Target, the chitin-binding domain of a Chi A1-like protein from Peptoniphilaceae: MNLIDQAKEFRDEIEATKRATGRLILKSDISQEELKDLMSVYPLFETGKDLKVGEIVRYNEVLYEVIQAHTTQADWTPDKTPALFKVYEVKQDSQGNEVVAEFKKPTGAHDTYKKGDKVQYKGGIYESLIDNNAYSPDEYAQGWKKLN

Starting design, a 72-residue minibinder: SEYERKRRRIERILEKIGLVPKRSPPFAAFFQGIVARIADGTDDPDPDELGMSPETFRAGLREFVAKVRANQ

Predicted structure:
């Protein structure tokens, strides 16, 4: 095995380790502040890469989650393609409190709420009681549980 | 120092997700290399920069990957 092959072998193993660690971090209750120290774990957005649903890329210091499998193209940057990427949002703030985003009306199957998802809506916090929830608490009160 | 505090924060995060240091010297060395590279913002640990033989580096890498998989 020549020196180039040895270097490639270690690089491939290191890259696999980074991806596995990054996936484990995403399964945890990590806060946004904690995640800032770990940004280098996630690969930068690159064109010509085959991405699978659930993969995370870095673009302009923001983490994006792939929501539709695709091969990346220069015209399809994460900030401009909401059908392909969504901004990764942690579940807790820097103090360990759960982050609850404002309700955003879904525009398609890619951004519906799942059972257990929480939103802020008109001063209250609501939890979805159904999967594929495309409705506001006003539009379908029975699909939401008010938590405060 | 600020760098040392950042490294300790990273260590605690990795430990929280189950990647705790072990008494295995290859694992411990690789773990510290990963922590350092994450703190520096660099892409890869390099065995030559860590002062590790290729065999020790590979052993530490394998143990680290196994630990990650065990916690998924």

The site comprised a helical stretch of the target from Glu9 to Lys27, a short loop containing Asp29, and a second helical stretch from Glu34 to Val41. Helix 1 of the binder set Ile10, Ile13 and Ile17 against the region around target Leu24, Ile25, Asp37 and Leu38, flanked by salt bridges from binder Arg9 and Lys16. Helix 3 ran along the target from Phe10 to Leu24, while helix 2 and the following loop lay near target Ile14, Lys18 and Ser40. All structures and outcomes below are model predictions, and none was measured experimentally.

## Round 1: D43E/F64L

Computed against the starting design, D43E/F64L was negative for binding. Binder Asp43, in the loop, had formed a backbone hydrogen bond with target Lys18, and Phe64 in helix 3 had rested on target Thr17. The variant could not be placed reliably, so neither the longer acid nor the loss of the ring could be singled out. The starting design remained the working design.

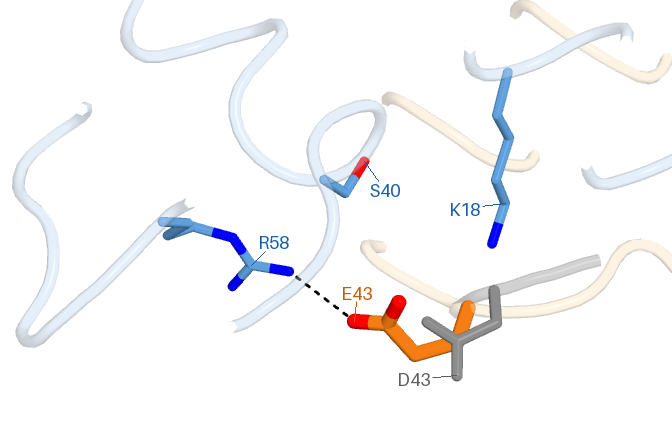
D43E near target Lys18, Ser40 and Arg58, with the old side chain in gray, the new one in orange and target residues in blue. In every panel, a dashed line is a polar contact in that particular model; the text counts only contacts that most of the models share.

## Round 2: P45F

P45F, within the binder's loop, was predicted to favor binding. Proline had only grazed target Ile14, whereas phenylalanine packed against it. Binder Asp44 also left Ile14 and no longer sat close to the like charge of target Glu15. Better nonpolar cover and less repulsion may both have helped. P45F entered the working design.

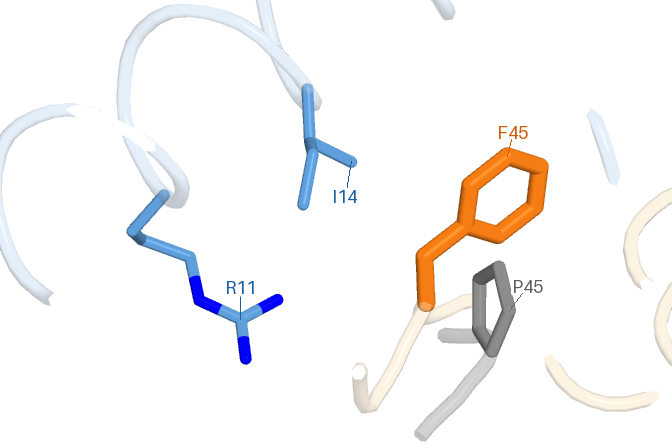
P45F with target Arg11 and Ile14, the old binder overlaid on the new pose.

## Round 3: I10L

I10L was examined next, and the prediction was sharply reduced binding. Binder Ile10 in helix 1 had lain against target Asp37 and Leu38, but leucine gave no dependable complex. Because these side chains differ in branching and not in size, the position probably depended on shape. Ile10 was retained.

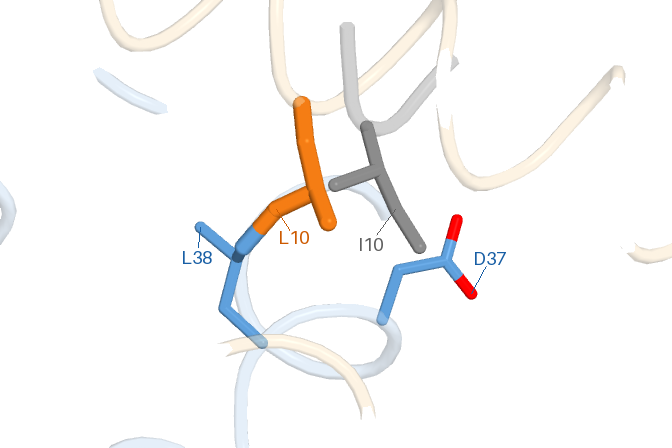
I10L beside target Asp37 and Leu38.

## Round 4: I10A/L61V

Relative to the working design, I10A/L61V was computed to be strongly negative for binding. The substitutions shortened binder Ile10, which had met target Asp37 and Leu38, and Leu61 in helix 3, which had met target Glu13 and Ile14. No credible pose emerged. Lost packing at either position could have been responsible, and the pair was discarded.

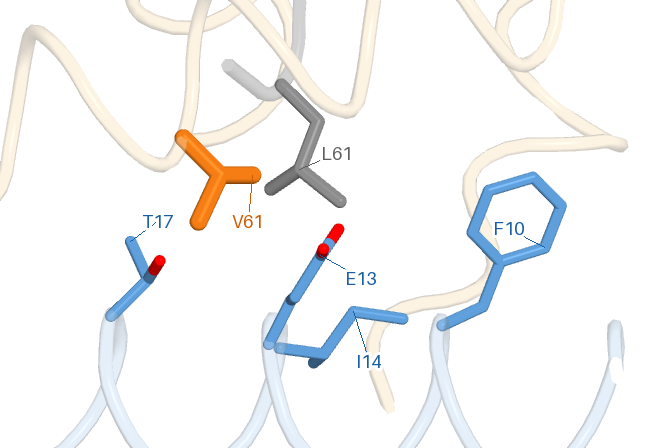
L61V with target Phe10, Glu13, Ile14 and Thr17.

## Round 5: R58T

R58T, in helix 3 of the binder, was predicted to disfavor binding strongly. Arg58 had leaned on target Phe10, and the arrangement of the chains became uncertain without it. Short, β-branched threonine presumably lacked the reach to cover the ring, and it is also less suited to a helix. Arg58 stayed.

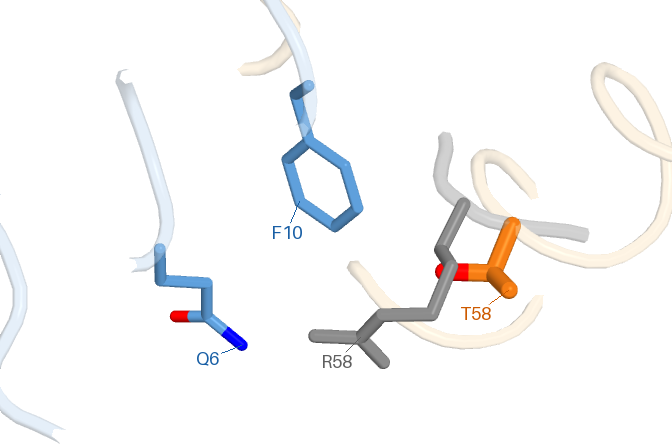
R58T near target Gln6 and Phe10.

## Round 6: I10M/I17Q

For I10M/I17Q, the predicted call was a large reduction in binding. In helix 1, Ile10 had contacted target Asp37 and Leu38, and Ile17 had contacted target Leu24 and Ile25. The variant had no well-defined binding mode. Flexible methionine might have fitted poorly, or polar glutamine might have suited its nonpolar neighbors badly. Neither was kept.

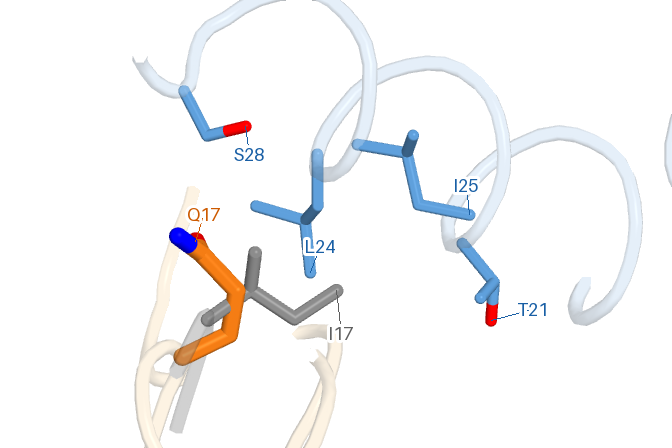
I17Q with target Thr21, Leu24, Ile25 and Ser28, the variant overlaid on the earlier design's pose.

## Round 7: F64S

The computed outcome of F64S against the working design was strongly negative for binding. The ring of binder Phe64 had covered target Thr17, and the serine variant could not be positioned with confidence. This suggested a need for bulk that a small hydroxyl-bearing side chain could not meet. Phe64 was retained.

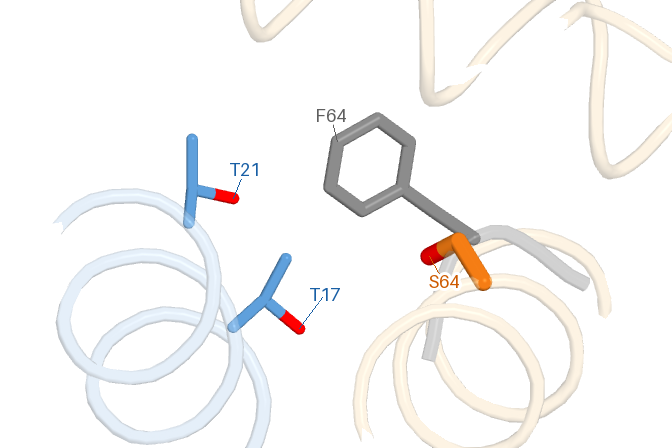
F64S opposite target Thr17 and Thr21.

## Round 8: K16E/F45I

K16E/F45I, within the binding region, was expected to disfavor binding greatly. Binder Lys16 in helix 1 had formed salt bridges with target Asp29 and Glu34, and loop residue Phe45 had rested on target Ile14. No reliable complex resulted. A glutamate facing these acids would probably be repelled, although the loss of the ring could also have contributed. The working design was unchanged.

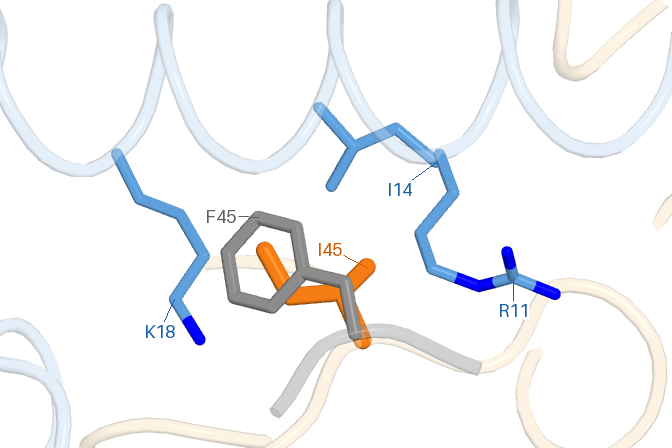
F45I with target Arg11, Ile14 and Lys18.

## Round 9: F57M

F57M was evaluated, with a prediction of reduced binding. Binder Phe57 in helix 3 had spanned target Phe10 and Ile14, while methionine reached only Phe10. The broad, rigid ring seemed to fill this nonpolar patch better than a slender chain, and it was kept.

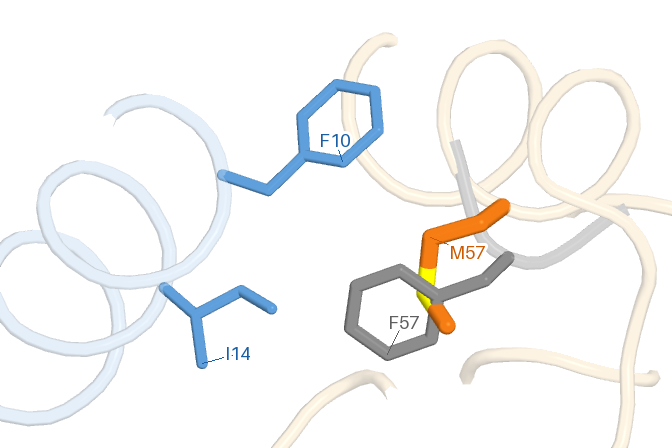
F57M beside target Phe10 and Ile14.

## Round 10: R9G/F64L

Compared with the working design, R9G/F64L was computed as strongly negative for binding. It removed the side chain of binder Arg9, which had formed a salt bridge with target Asp37, and the ring that had covered target Thr17. The pose was left unresolved. Glycine can also destabilize a helix, but the individual effects could not be separated. The pair was dropped.

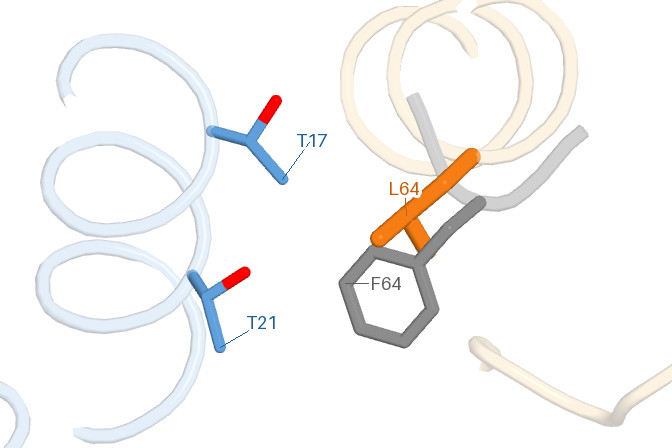
F64L opposite target Thr17 and Thr21.

## Round 11: F64I/Q72M

F64I/Q72M was predicted to disfavor binding by a wide margin. Binder Phe64 had lain on target Thr17, whereas the terminal Gln72 had only brushed target Ala20, Arg23, Leu24 and Lys27. No trustworthy placement was found. Loss of the ring was a plausible cause given round 7, although Q72M was not tested alone. Neither was adopted.

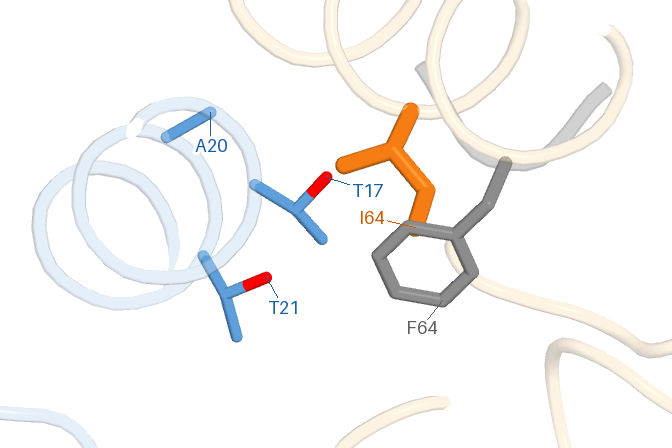
F64I with target Thr17, Ala20 and Thr21.

## Round 12: I17M

The predicted call for I17M was greatly reduced binding. Binder Ile17 had nestled against target Leu24 and Ile25, and methionine yielded no convincing complex. Nonpolar character alone was apparently insufficient here, perhaps because the patch suited a compact, branched side chain. Ile17 remained.

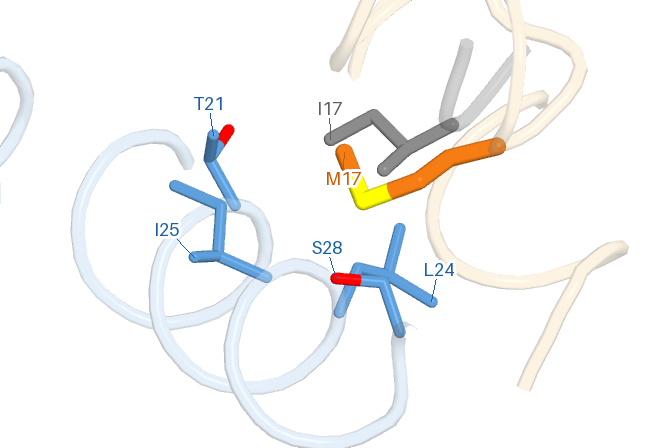
I17M with target Thr21, Leu24, Ile25 and Ser28.

## Round 13: R37H

Computed against the working design, R37H was negative for binding. Binder Arg37 in helix 2 had scarcely reached target Ser40, while histidine packed against target Lys18 and hydrogen-bonded to it. Elsewhere, binder Pro47 and Pro54 gained contact with target Phe10, and Leu61 moved from target Ile14 to Thr17. However, binder Lys16 lost its salt bridge to target Asp29, and Val65 left target Glu13. These losses may have outweighed the gains, and Arg37 was kept.

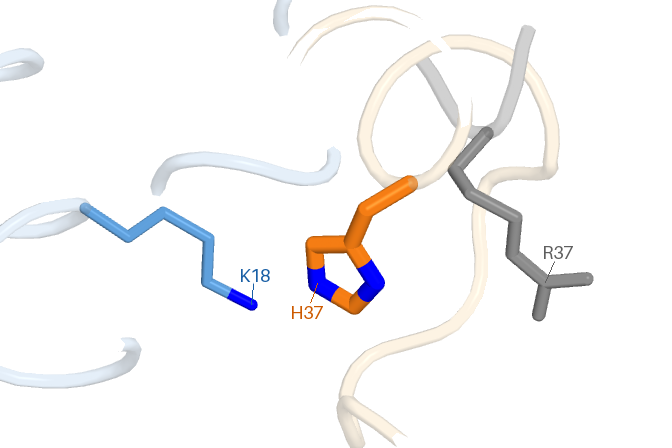
R37H beside target Lys18.

## Round 14: K16Y

K16Y, in helix 1 of the binder, was predicted to disfavor binding strongly. Neutral tyrosine could not supply the salt bridges that Lys16 had made with target Asp29 and Glu34, and the pose became uncertain. Together with round 8, this suggested that the acidic patch called for a positive partner. Lys16 stayed.

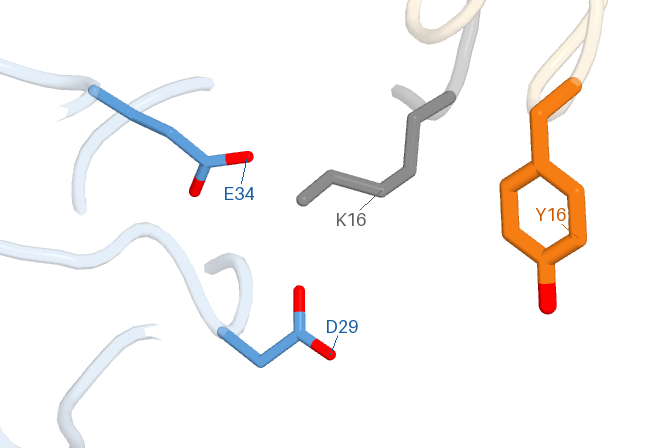
K16Y with target Asp29 and Glu34, the variant overlaid on the earlier design's pose.

## Round 15: I13V

I13V was examined next, and the prediction was enhanced binding. Like isoleucine, valine at this helix 1 position contacted target Glu34 and Leu38, and it also reached target Ile25. Removing a methylene group while keeping the β-branch may have let the helix settle more snugly. I13V joined P45F in the working design.

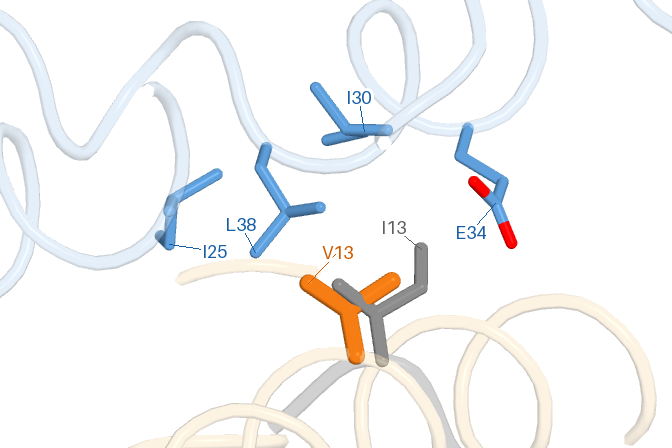
I13V among target Ile25, Ile30, Glu34 and Leu38.

## Round 16: L61R/F64W

Against the updated working design, L61R/F64W was computed to be positive for binding. Binder Leu61 had touched target Phe10 and Ile14, whereas arginine lay along target Glu13. Trp64 preserved the contact with target Thr17 and added a hydrogen bond to target Thr21, which a phenyl ring cannot make.

The pose shifted, bringing Phe30 and Ile34 of binder helix 2 onto target Thr17, and Arg37 onto target Ile14. Binder Val13 left target Ile25, Thr42 lost a backbone hydrogen bond with target Ser40, and Asp43 lost a salt bridge with the target's Arg58. The gain could not be assigned to either substitution alone, and both were carried forward.

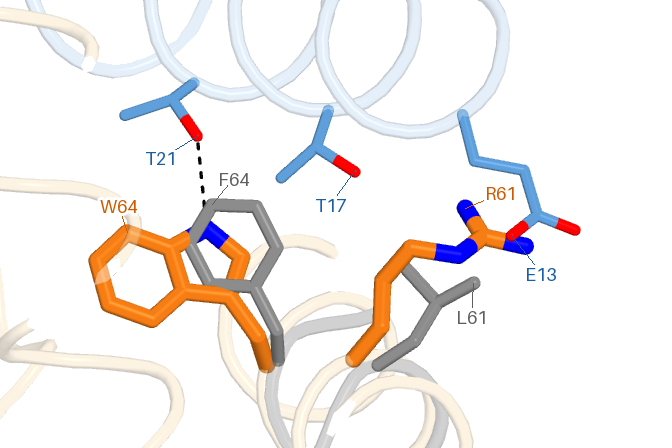
L61R/F64W with target Glu13, Thr17 and Thr21, the old binder overlaid on the new pose.

## Round 17: V13I

V13I, a reversion in helix 1, was predicted to disfavor binding strongly. Either side chain contacted target Glu34 and Leu38, so the local contacts did not explain the difference. Elsewhere, binder Pro47 gained contact with target Phe10, but Arg37 and Thr42 lost backbone hydrogen bonds with target Lys18, and Asp43 left target Ile14. The extra bulk may have displaced the binder slightly. Val13 was retained.

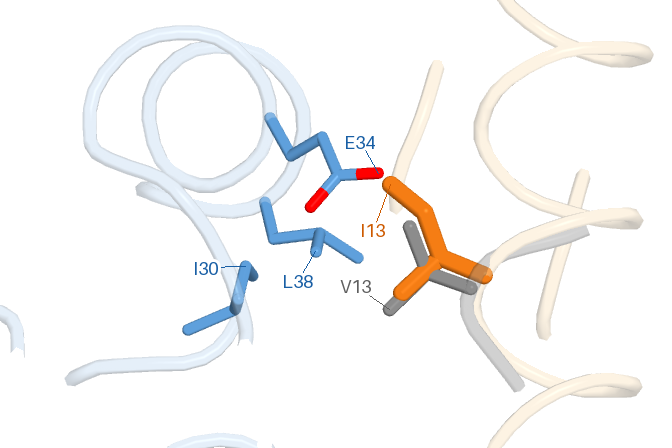
V13I with target Ile30, Glu34 and Leu38.

## Final design and requirements of the site

The best design overall, from round 16, carried I13V/P45F/L61R/F64W: SEYERKRRRIERVLEKIGLVPKRSPPFAAFFQGIVARIADGTDDFDPDELGMSPETFRAGRREWVAKVRANQ

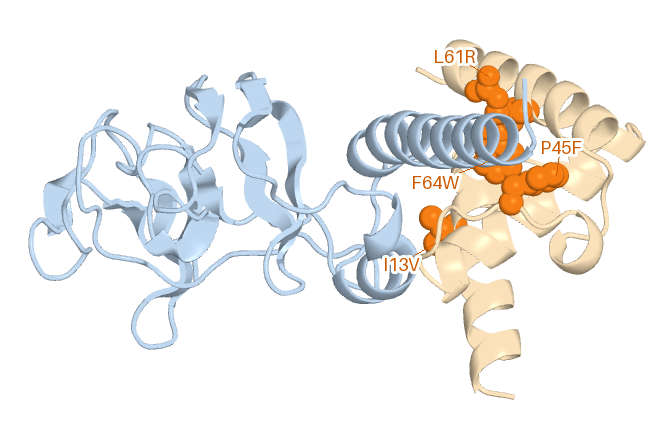
The final complex, with the target in pale blue, the binder in pale orange and the side chains that differ from the start as orange spheres.

This design was predicted to bind far better than the starting design, with a confidently modelled interface. In helix 1, the predictions favored compact, β-branched side chains: Ile10 against target Asp37 and Leu38, Val13 against Glu34 and Leu38, and Ile17 against Leu24 and Ile25. They also favored a positive Lys16 facing target Asp29 and Glu34. Binder Arg9 paired with target Asp37, although its contribution was never isolated.

Around target Phe10 and Ile14, the predictions favored aromatic rings at binder positions 45 and 57, with Phe45 finally resting on Phe10. They also favored the long Arg58, which covered Phe10 and formed salt bridges with target Glu9 and Glu13. Opposite target Thr17 and Thr21, a large aromatic side chain was preferred at position 64, best as tryptophan combined with Arg61.

The models argued against small or aliphatic residues at position 64, loss of the positive charge at 16, a short side chain at 58, and methionine at 17 or 57. Even conservative choices, such as leucine at 10 or isoleucine at 13, were disfavored, suggesting that this target required a close match in shape as well as chemistry.